Q: The feature that stands out on this target, the CoA-binding protein from a Spirochaetota bacterium, is a helix arginine with greasy leucine and methionine neighbours. The binder is a nanobody. Here are both chains, numbered sequentially from the first residue shown.
Target: MENLIRDYLIGKTFAVVGASRNPSKFGYQVFRNLLMRGKTVYPINPNIDEIDGIKVYKSIIEIPEVPFGAHFIVPPTVTEKVLEDVIKKGINYVWMQPGSESKRAIELCKNNGINVIYNRCILQIPV
Starting nanobody: EVQLVESGGGTVQPGGSLRLSCEVSGTLSGVIRYGWDRQAPGKQRELVATISPDGKTNYADSVKGRFAISRDKDKNTVYLEMNNLKPEDTAVYYCDVLRRLGRPGRYDFSWGQGTQVTVSS

Structure prediction before any mutation:
């Protein structure tokens, strides 16, 4: 797990599934954390158009490139659905924040050759 | 390159007030928002407040109603007025700027060295 986390954090481009406008929500905090790490970041949320003046994409498919990784801050059933788009887009790294994972979602990643991090919070790792 | 210099920190008693200042200079094209973060000992860095160039503000729930962010365009200075301070507000406060770069998804997130605020009896 620690080797995967290190490889993930070396990556440069990320989708953030479940990005939020609310500074007190994990979806905002994770999005901001990746920006502080100097990453190229694409926030994903079908229900909003922008966060702090930053364009929000309705889906992973709409991103203008293939990101290195996708970070999930959504309920497990949403994770399972959006993973279909991760596979179609060709994303090879996934991080499921605590509460976003399921056994089914983790198995789907492994069966499709996707490196999966779970049961760990990125906010606890120094920037 | 953006440069940010925070000042105005100090030690106050609970219920007290402080005003933080942040002088912003350098490359300011593409600024999306200015902000204040804080980091308490042993805790993660967290957002406190943001202000857009057109004056739209946003606050963390923990400071809403007690803190006010504002900006003086002529002096390129961002302020944080902190009222009714509590021991849990003790932290290093950082001023920050987020700028859009020329490609989708690319931003410059810059912050200063910080100013210490200590709230204790």
């Amino acid at each position: 797990m620690e080797n995967l986390i290190r490889d993930y954090l070396i990556g440069k481009t990320f989708a953030v599934v479940g990005a939020s406008r609310n500074p007190s929500k994990f979806g905002y905090q994770v999005f901001r954390n990746l920006l502080m790490r100097g990453k190229t970041v694409y926030p994903i949320n079908p229900n909003i158009d922008e966060i702090d003046g930053i364009k929000v994409y309705k889906s992973i498919i709409e991103i203008p490139e293939v990101p290195f990784g996708a970070h999930f801050i959504v309920p497990p059933t949403v994770t399972e659905k959006v993973l279909e788009d991760v596979i179609k887009k060709g994303i090879n790294y996934v991080w499921m924040q605590p509460g976003s994972e399921s056994k089914r979602a983790i198995e789907l990643c492994k069966n499709n050759g996707i490196n999966v991090i779970y049961n760990r919070c990125i906010l606890q790792i120094p920037v | 390159e953006v440069q940010l210099v925070e000042s105005g920190g100090g030690t106050v008693q609970p219920g007290g007030s402080l005003r933080l200042s942040c002088e912003v200079s350098g490359t300011l094209s593409g600024v999306i928002r200015y902000g204040w973060d804080r980091q308490a000992p042993g805790k993660q860095r967290e957002l406190v407040a943001t202000i857009s160039p057109d004056g739209k503000t946003n606050y963390a729930d923990s400071v809403k109603g007690r803190f006010a962010i504002s900006r003086d365009k002529d002096k390129n200075t961002v302020y944080l007025e902190m009222n009714n301070l509590k021991p849990e507000d003790t932290a290093v406060y950082y001023c920050d700027v987020l700028r859009r770069l020329g490609r989708p998804g690319r931003y410059d997130f810059s912050w200063g060295q910080g100013t210490q605020v200590t709230v204790s009896s």
Which residue is that arginine, and what does the nanobody do with it?

A: It is target R32, with L35 and M36 further along the same helix. The binder's D37 forms a salt bridge with R32, while its L47 and F109 pack against it. Nearby, target loops present D52, G53 and I54, and a strand offers T40, V41 and Y42. Structures and effects alike are computed, by comparing what a model predicts for each version of the interface; nothing here is measured. Whether any of these nanobodies really binds is unknown.

Q: Start with N58G. Binder N58 sits in CDR2 and packs on target P23. What happens when the side chain goes?

A: The mutation is predicted to impair binding. G58 keeps no steady contact with the target, so the touch on P23 disappears. The likely reason is simple: glycine has no side chain to fill that space. The parent sequence keeps N58.

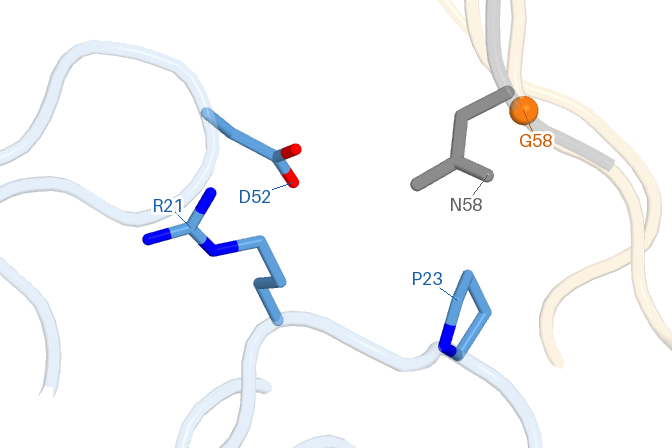
Close-up of N58G, with the old side chain in gray, the new one in orange and target residues R21, P23 and D52 in blue. Here and below, any dashes link polar atoms that lie close in one sampled model; the discussion ignores those that don't recur across predictions.

Q: The next round changes two CDR3 neighbours together, R106G and Y107K. In the parent sequence, R106 packs on target T40, and Y107 lies against L35 and I54. How does the pair fare?

A: Computed binding goes down sharply, and the model no longer places the nanobody with confidence, so there are no new contacts to read. Swapping an aromatic ring for a charged lysine beside L35 and I54 probably hurts, but the two mutations arrive together and the damage can't be divided between them. Both original residues stay.

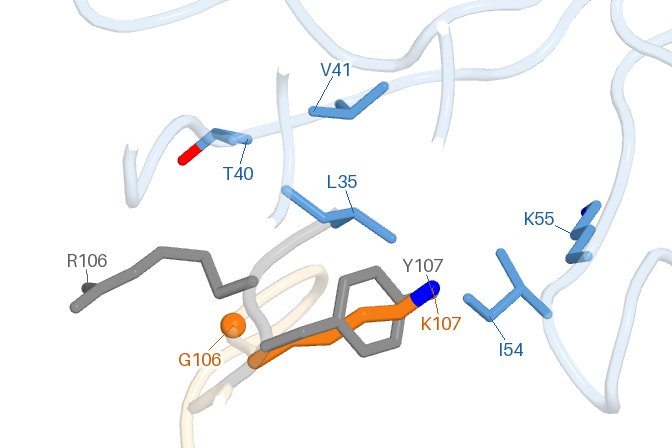
Close-up of R106G and Y107K, laid onto the earlier design's pose, with target residues L35, T40, V41, I54 and K55.

Q: What about D96Q? This CDR3 aspartate only grazes target R32 in the parent sequence.

A: There is a predicted loss, of plain size. Q96 still only grazes R32, while L98, a short way along the loop, stops packing on L35. An inference that fits is charge: aspartate is negative and suits a nearby arginine, whereas glutamine is neutral. D96 remains.

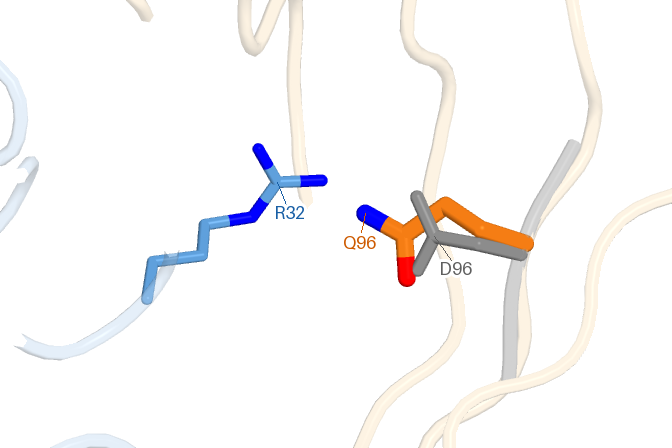
Close-up of D96Q beside target residue R32.

Q: Now CDR1. I32 rests on target G53, and the mutation is I32P. Does a different nonpolar residue serve?

A: Not according to the prediction: binding is computed to be weaker. P32 has no steady contact with the target, and the side-chain hydrogen bond from binder D61 to target S24 is lost as well. R106 gains a hydrogen bond to T40, but that doesn't make up the difference. Proline's smaller, more rigid side chain probably can't reach what isoleucine reaches. I32 stays.

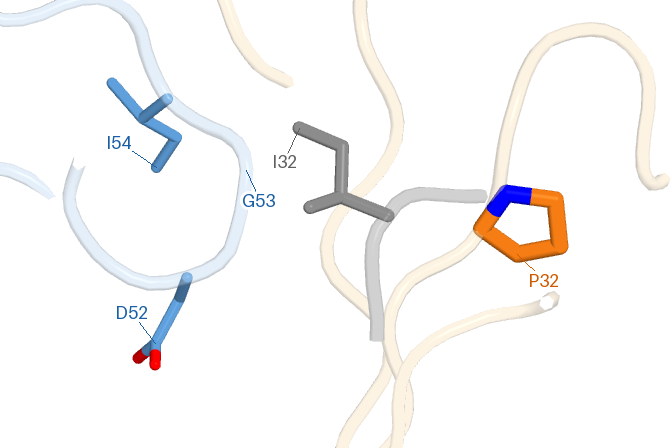
Close-up of I32P, with target residues D52, G53 and I54.

Q: Back to CDR3 for L98N. The leucine packs on target L35 and I54, and asparagine is of similar size but polar. What does that do?

A: It brings a large predicted loss, and the model can't settle on a reliable placement for the complex. The inference is polarity: L35 and I54 are both greasy, and an amide offers them little. L98 is kept.

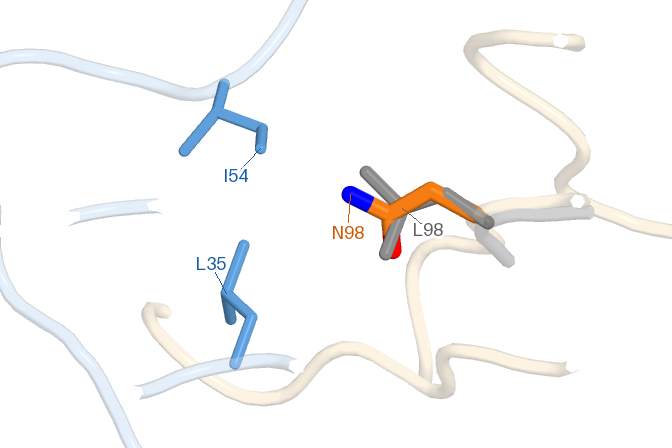
Close-up of L98N, with target residues L35 and I54.

Q: R33N looks like a trade. In CDR1, R33 makes a salt bridge with target D52, but it also sits close to target R32, which carries the same charge. Which matters more?

A: This mutation is predicted to improve binding, even though the salt bridge goes. N33 merely grazes D52, while neighbouring I32 now packs on that residue. Two other contacts disappear: the Q44 side chain's hydrogen bond to the backbone of L123, and L98's packing on I54. Relief from the repulsion between two arginines is a plausible explanation. The parent sequence now carries N33.

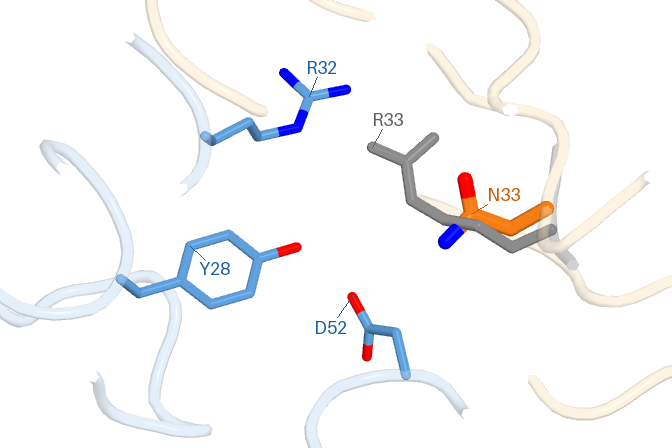
Close-up of R33N, with target residues Y28, R32 and D52.

Q: With N33 in place, the next round pairs I32G in CDR1 with N58D in CDR2. I32 packs on target D52 and I54, and N58 lightly touches R21, P23 and D52. What is the result?

A: Computed binding falls a long way. G32 has only a slight touch on D52, whereas D58 does pack on P23. N33 packs on D52, Q44 regains its hydrogen bond to the L123 backbone, and L98 packs on I54 again, yet none of this rescues the design. Losing the isoleucine side chain is one likely cost, but the pair can't be separated here. Neither mutation is carried forward.

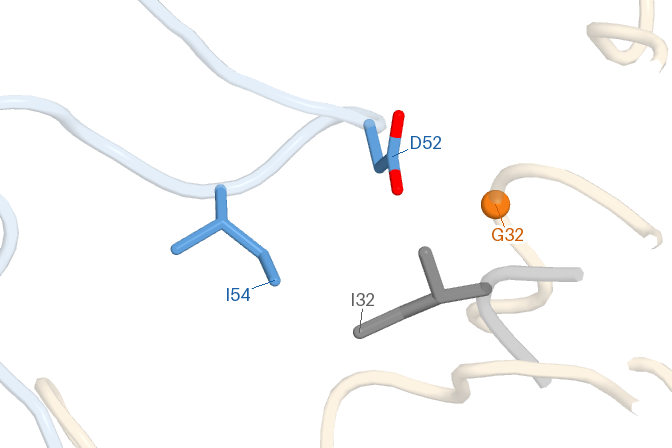
Close-up of I32G, with target residues D52 and I54.

Q: Consider R100Y in CDR3. The arginine side chain hydrogen-bonds to the backbone of target G53. Is that bond important?

A: Apparently not very: predicted binding is essentially unchanged. Y100 makes no steady contact, but other residues shift. I32 packs on G53 instead of D52, N33 hydrogen-bonds to the D52 backbone, and N58 hydrogen-bonds to D52. These new contacts may offset the lost one. With no clear gain, the parent sequence keeps R100.

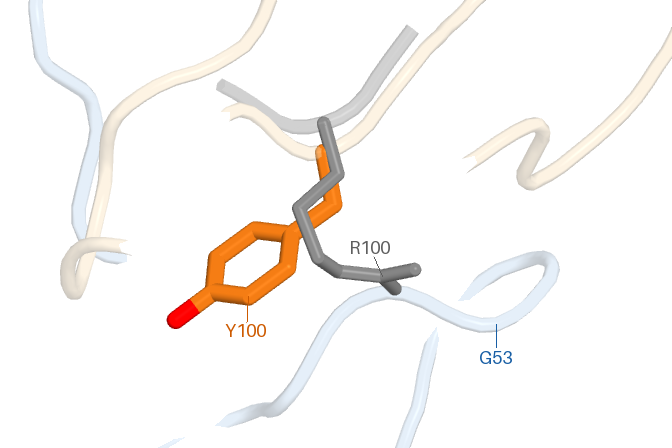
Close-up of R100Y, with target residue G53.

Q: Another pair, Y107F and F109M, both in CDR3. Y107 packs on target L35 and I54; F109 covers R32, L35 and M36. All the side chains involved are largely greasy, so is this a mild change?

A: The prediction says otherwise, with a severe drop. F107 holds on to both of its contacts, while M109 still packs on R32 and M36 but loses L35. That missing contact may contribute, since methionine lacks the flat ring of phenylalanine. Even so, the round doesn't show how much each mutation costs. Y107 and F109 both stay.

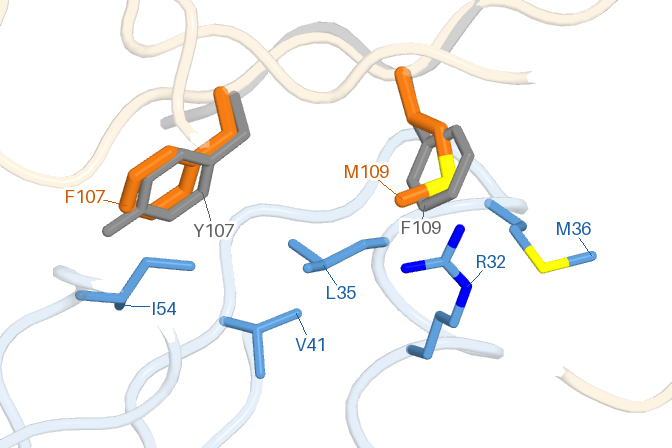
Close-up of Y107F and F109M, with target residues R32, L35, M36, V41 and I54.

Q: Then take position 109 alone, with F109I. Can a branched aliphatic side chain cover the same three target residues?

A: It covers them, yet is still predicted to impair binding. I109 packs on R32, L35 and M36 just as phenylalanine does. The losses are elsewhere: L98 leaves L35, and the backbone hydrogen bond from P104 to Y42 breaks. Isoleucine is smaller than phenylalanine, so it may fill the space less well. F109 remains.

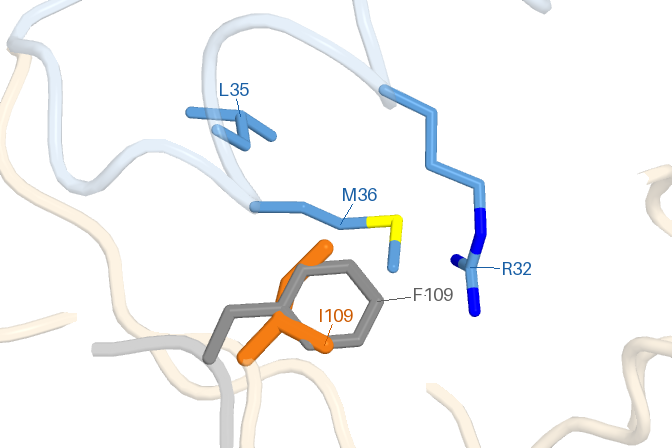
Close-up of F109I, with target residues R32, L35 and M36.

Q: Return to L98, which packs on target L35 in the current parent sequence. The mutation is L98Y, which adds a ring and a hydroxyl. Does more surface help?

A: No, the predicted loss is large, and the model gives no trustworthy arrangement to interpret. Tyrosine is considerably bulkier than leucine, so a poor fit is a reasonable guess, but no contacts are available to confirm it. L98 stays.

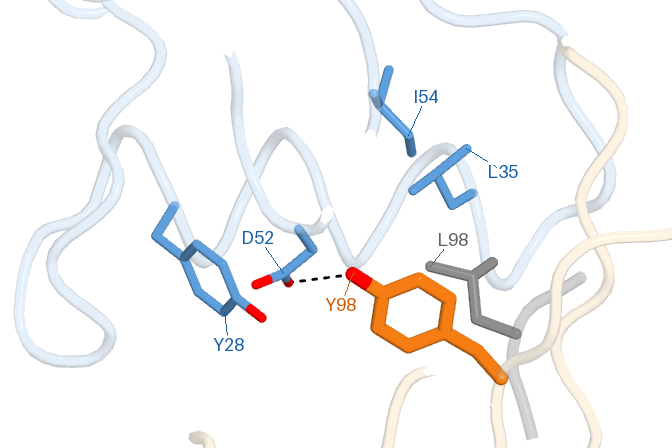
Close-up of L98Y, with target residues Y28, L35, D52 and I54.

Q: And a larger ring at 109, with F109W? It stays aromatic beside R32, L35 and M36.

A: Computed binding drops steeply, although W109 keeps all three contacts. Its surroundings rearrange: I32 moves from D52 to G53, L98 from L35 to I54, and P104 picks up packing on P64. Tryptophan's extra bulk probably disturbs the fit around it. Keeping the same list of contacts is evidently not enough, and F109 is retained.

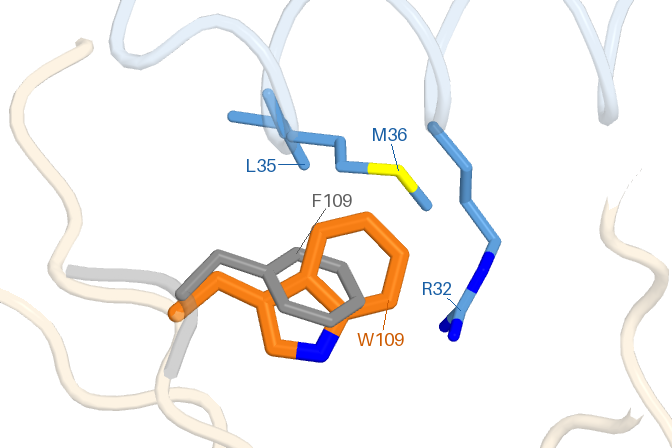
Close-up of F109W, with target residues R32, L35 and M36.

Q: L98M is a gentler test: another unbranched, greasy side chain close to leucine in size, facing target L35. Is it equivalent?

A: Not quite equivalent, since there is a predicted loss, though a smaller one than with asparagine or tyrosine. M98 still packs on L35, and no other contact changes, so the contacts don't explain the result. The parent sequence holds on to L98.

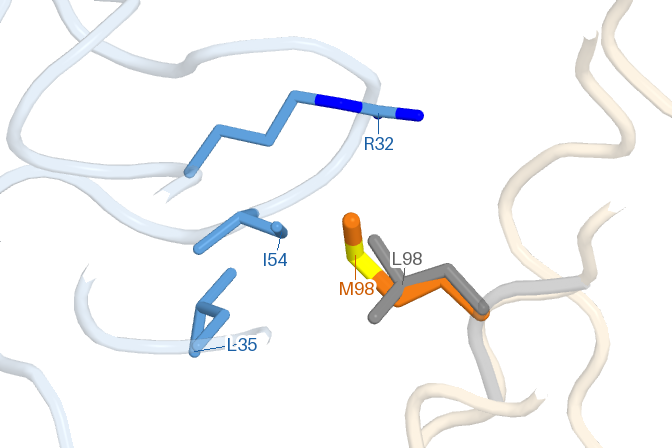
Close-up of L98M, with target residues R32, L35 and I54.

Q: Position 33 again, now N33E. An acid here could meet target R32, though D52 is also nearby. Which way does it go?

A: Strongly down, by the prediction, despite an impressive set of new contacts. E33 forms salt bridges with R21 and R32 and a hydrogen bond to Y28. Binder K56 pairs with D52, and Q44 hydrogen-bonds to the Q124 backbone. Against that, P104 loses its backbone hydrogen bond to Y42. A negative charge near D52 may be unfavourable, but the contacts alone don't account for so large a fall. N33 stays.

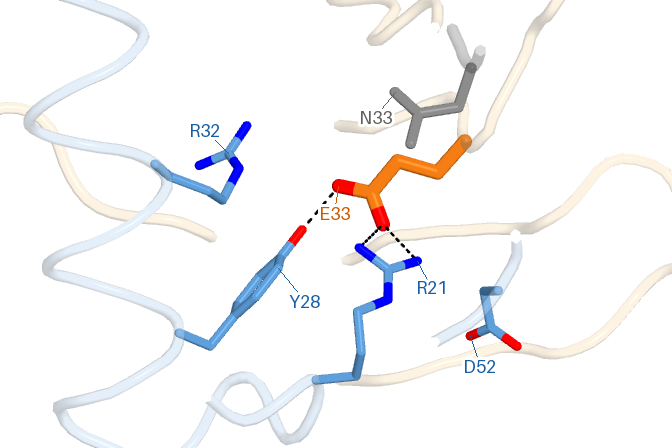
Close-up of N33E, with target residues R21, Y28, R32 and D52.

Q: What if position 33 turns greasy instead, with N33L? The asparagine only skims target D52.

A: Binding is predicted to improve. L33 packs on D52, taking over from I32, which gives up its own contact there. Leucine is uncharged, so it avoids repelling either R32 or D52, and its larger nonpolar surface may help too. The parent sequence now has L33.

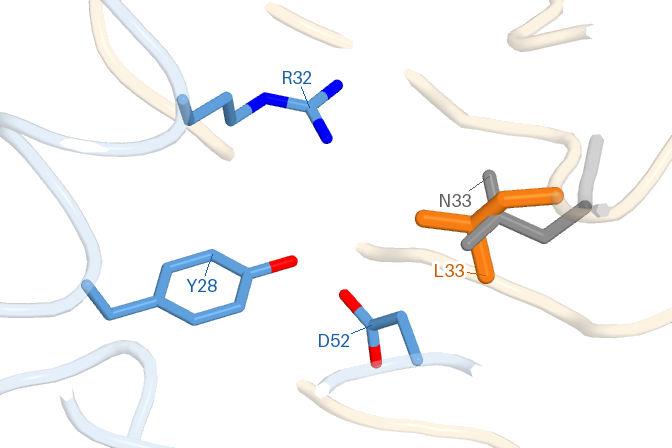
Close-up of N33L, with target residues Y28, R32 and D52.

Q: With L33 carried forward, the next round joins S52R in CDR2 to R100A in CDR3. S52 has no steady contact, and R100 hydrogen-bonds to the backbone of target G53. What does the exchange bring?

A: It brings a further predicted gain. R52 forms a salt bridge with target E50 and packs on D52, while A100 touches nothing steadily. N58 now hydrogen-bonds to the R21 backbone, and L98 packs on I54. Opposite charges meeting at E50 offer a likely reason. R100Y was roughly neutral, which hints that R52 matters more, but neither mutation is tested alone in this background. Both are carried forward.

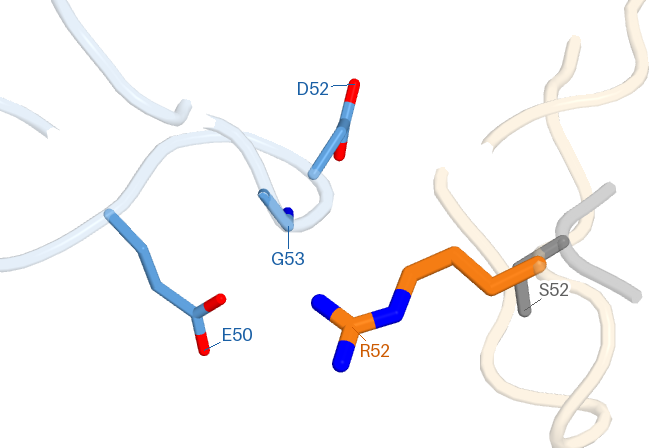
Close-up of S52R, with target residues E50, D52 and G53.

Q: One more pair: T50V in CDR2 and F109R in CDR3. T50 lightly touches target Y28, R32 and D52, and F109 packs on R32, L35 and M36. What follows?

A: Computed binding goes down heavily. V50 keeps the same light touches, but R109 retains only M36. L98 and Y107 both come away from L35, and W111 comes away from M36, although R106 gains a hydrogen bond to T40. Placing a second positive charge near R32 is a likely problem. The pairing prevents a firm verdict on T50V, and both mutations are dropped.

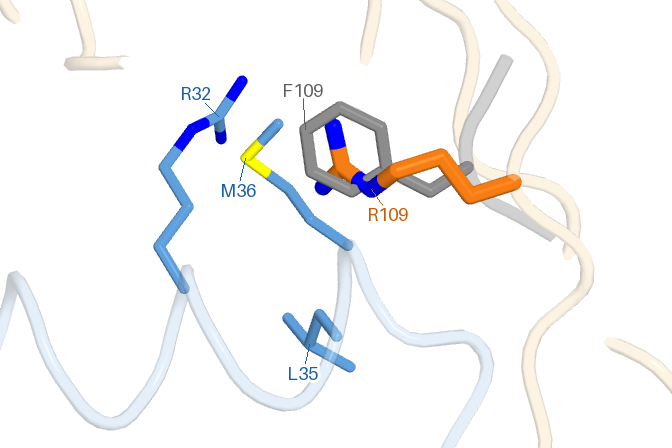
Close-up of F109R, with target residues R32, L35 and M36.

Q: Which sequence stands at the end, and how does it compare with the first?

A: The best is the parent sequence from the S52R and R100A round. It differs from the start by R33L, S52R and R100A, and its predicted binding is far better. In the final model, binder D96 also forms a salt bridge with target R32.
Final nanobody: EVQLVESGGGTVQPGGSLRLSCEVSGTLSGVILYGWDRQAPGKQRELVATIRPDGKTNYADSVKGRFAISRDKDKNTVYLEMNNLKPEDTAVYYCDVLRALGRPGRYDFSWGQGTQVTVSS

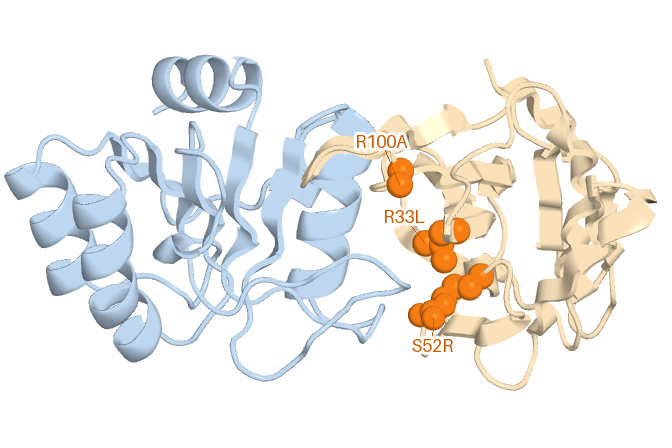
The whole final complex, with the target in pale blue, the binder in pale orange and the side chains that differ from the start as orange spheres.

Q: So what does this target want from a binder?

A: The predictions favor a greasy CDR3 core against L35, M36 and I54. Position 98 wants leucine: asparagine, tyrosine and even methionine all lose. Position 109 wants phenylalanine, as both isoleucine and tryptophan do worse alone, and methionine and arginine fail in pairs. Y107 seems worth keeping, though it is only ever changed alongside another residue.

Around R32 and D52, charge needs care. Position 33 favors a neutral side chain, with leucine ahead of asparagine, and both arginine and glutamate are best avoided. An acid at 96 suits R32. In CDR1, I32 is better than proline, and in CDR2, N58 is better than glycine. Arginine at 52 looks promising for reaching E50, with the caution that it arrives together with R100A. Position 100 appears tolerant.

The broader lesson is that gaining a salt bridge doesn't guarantee a predicted gain, and keeping a contact doesn't guarantee that the fit survives.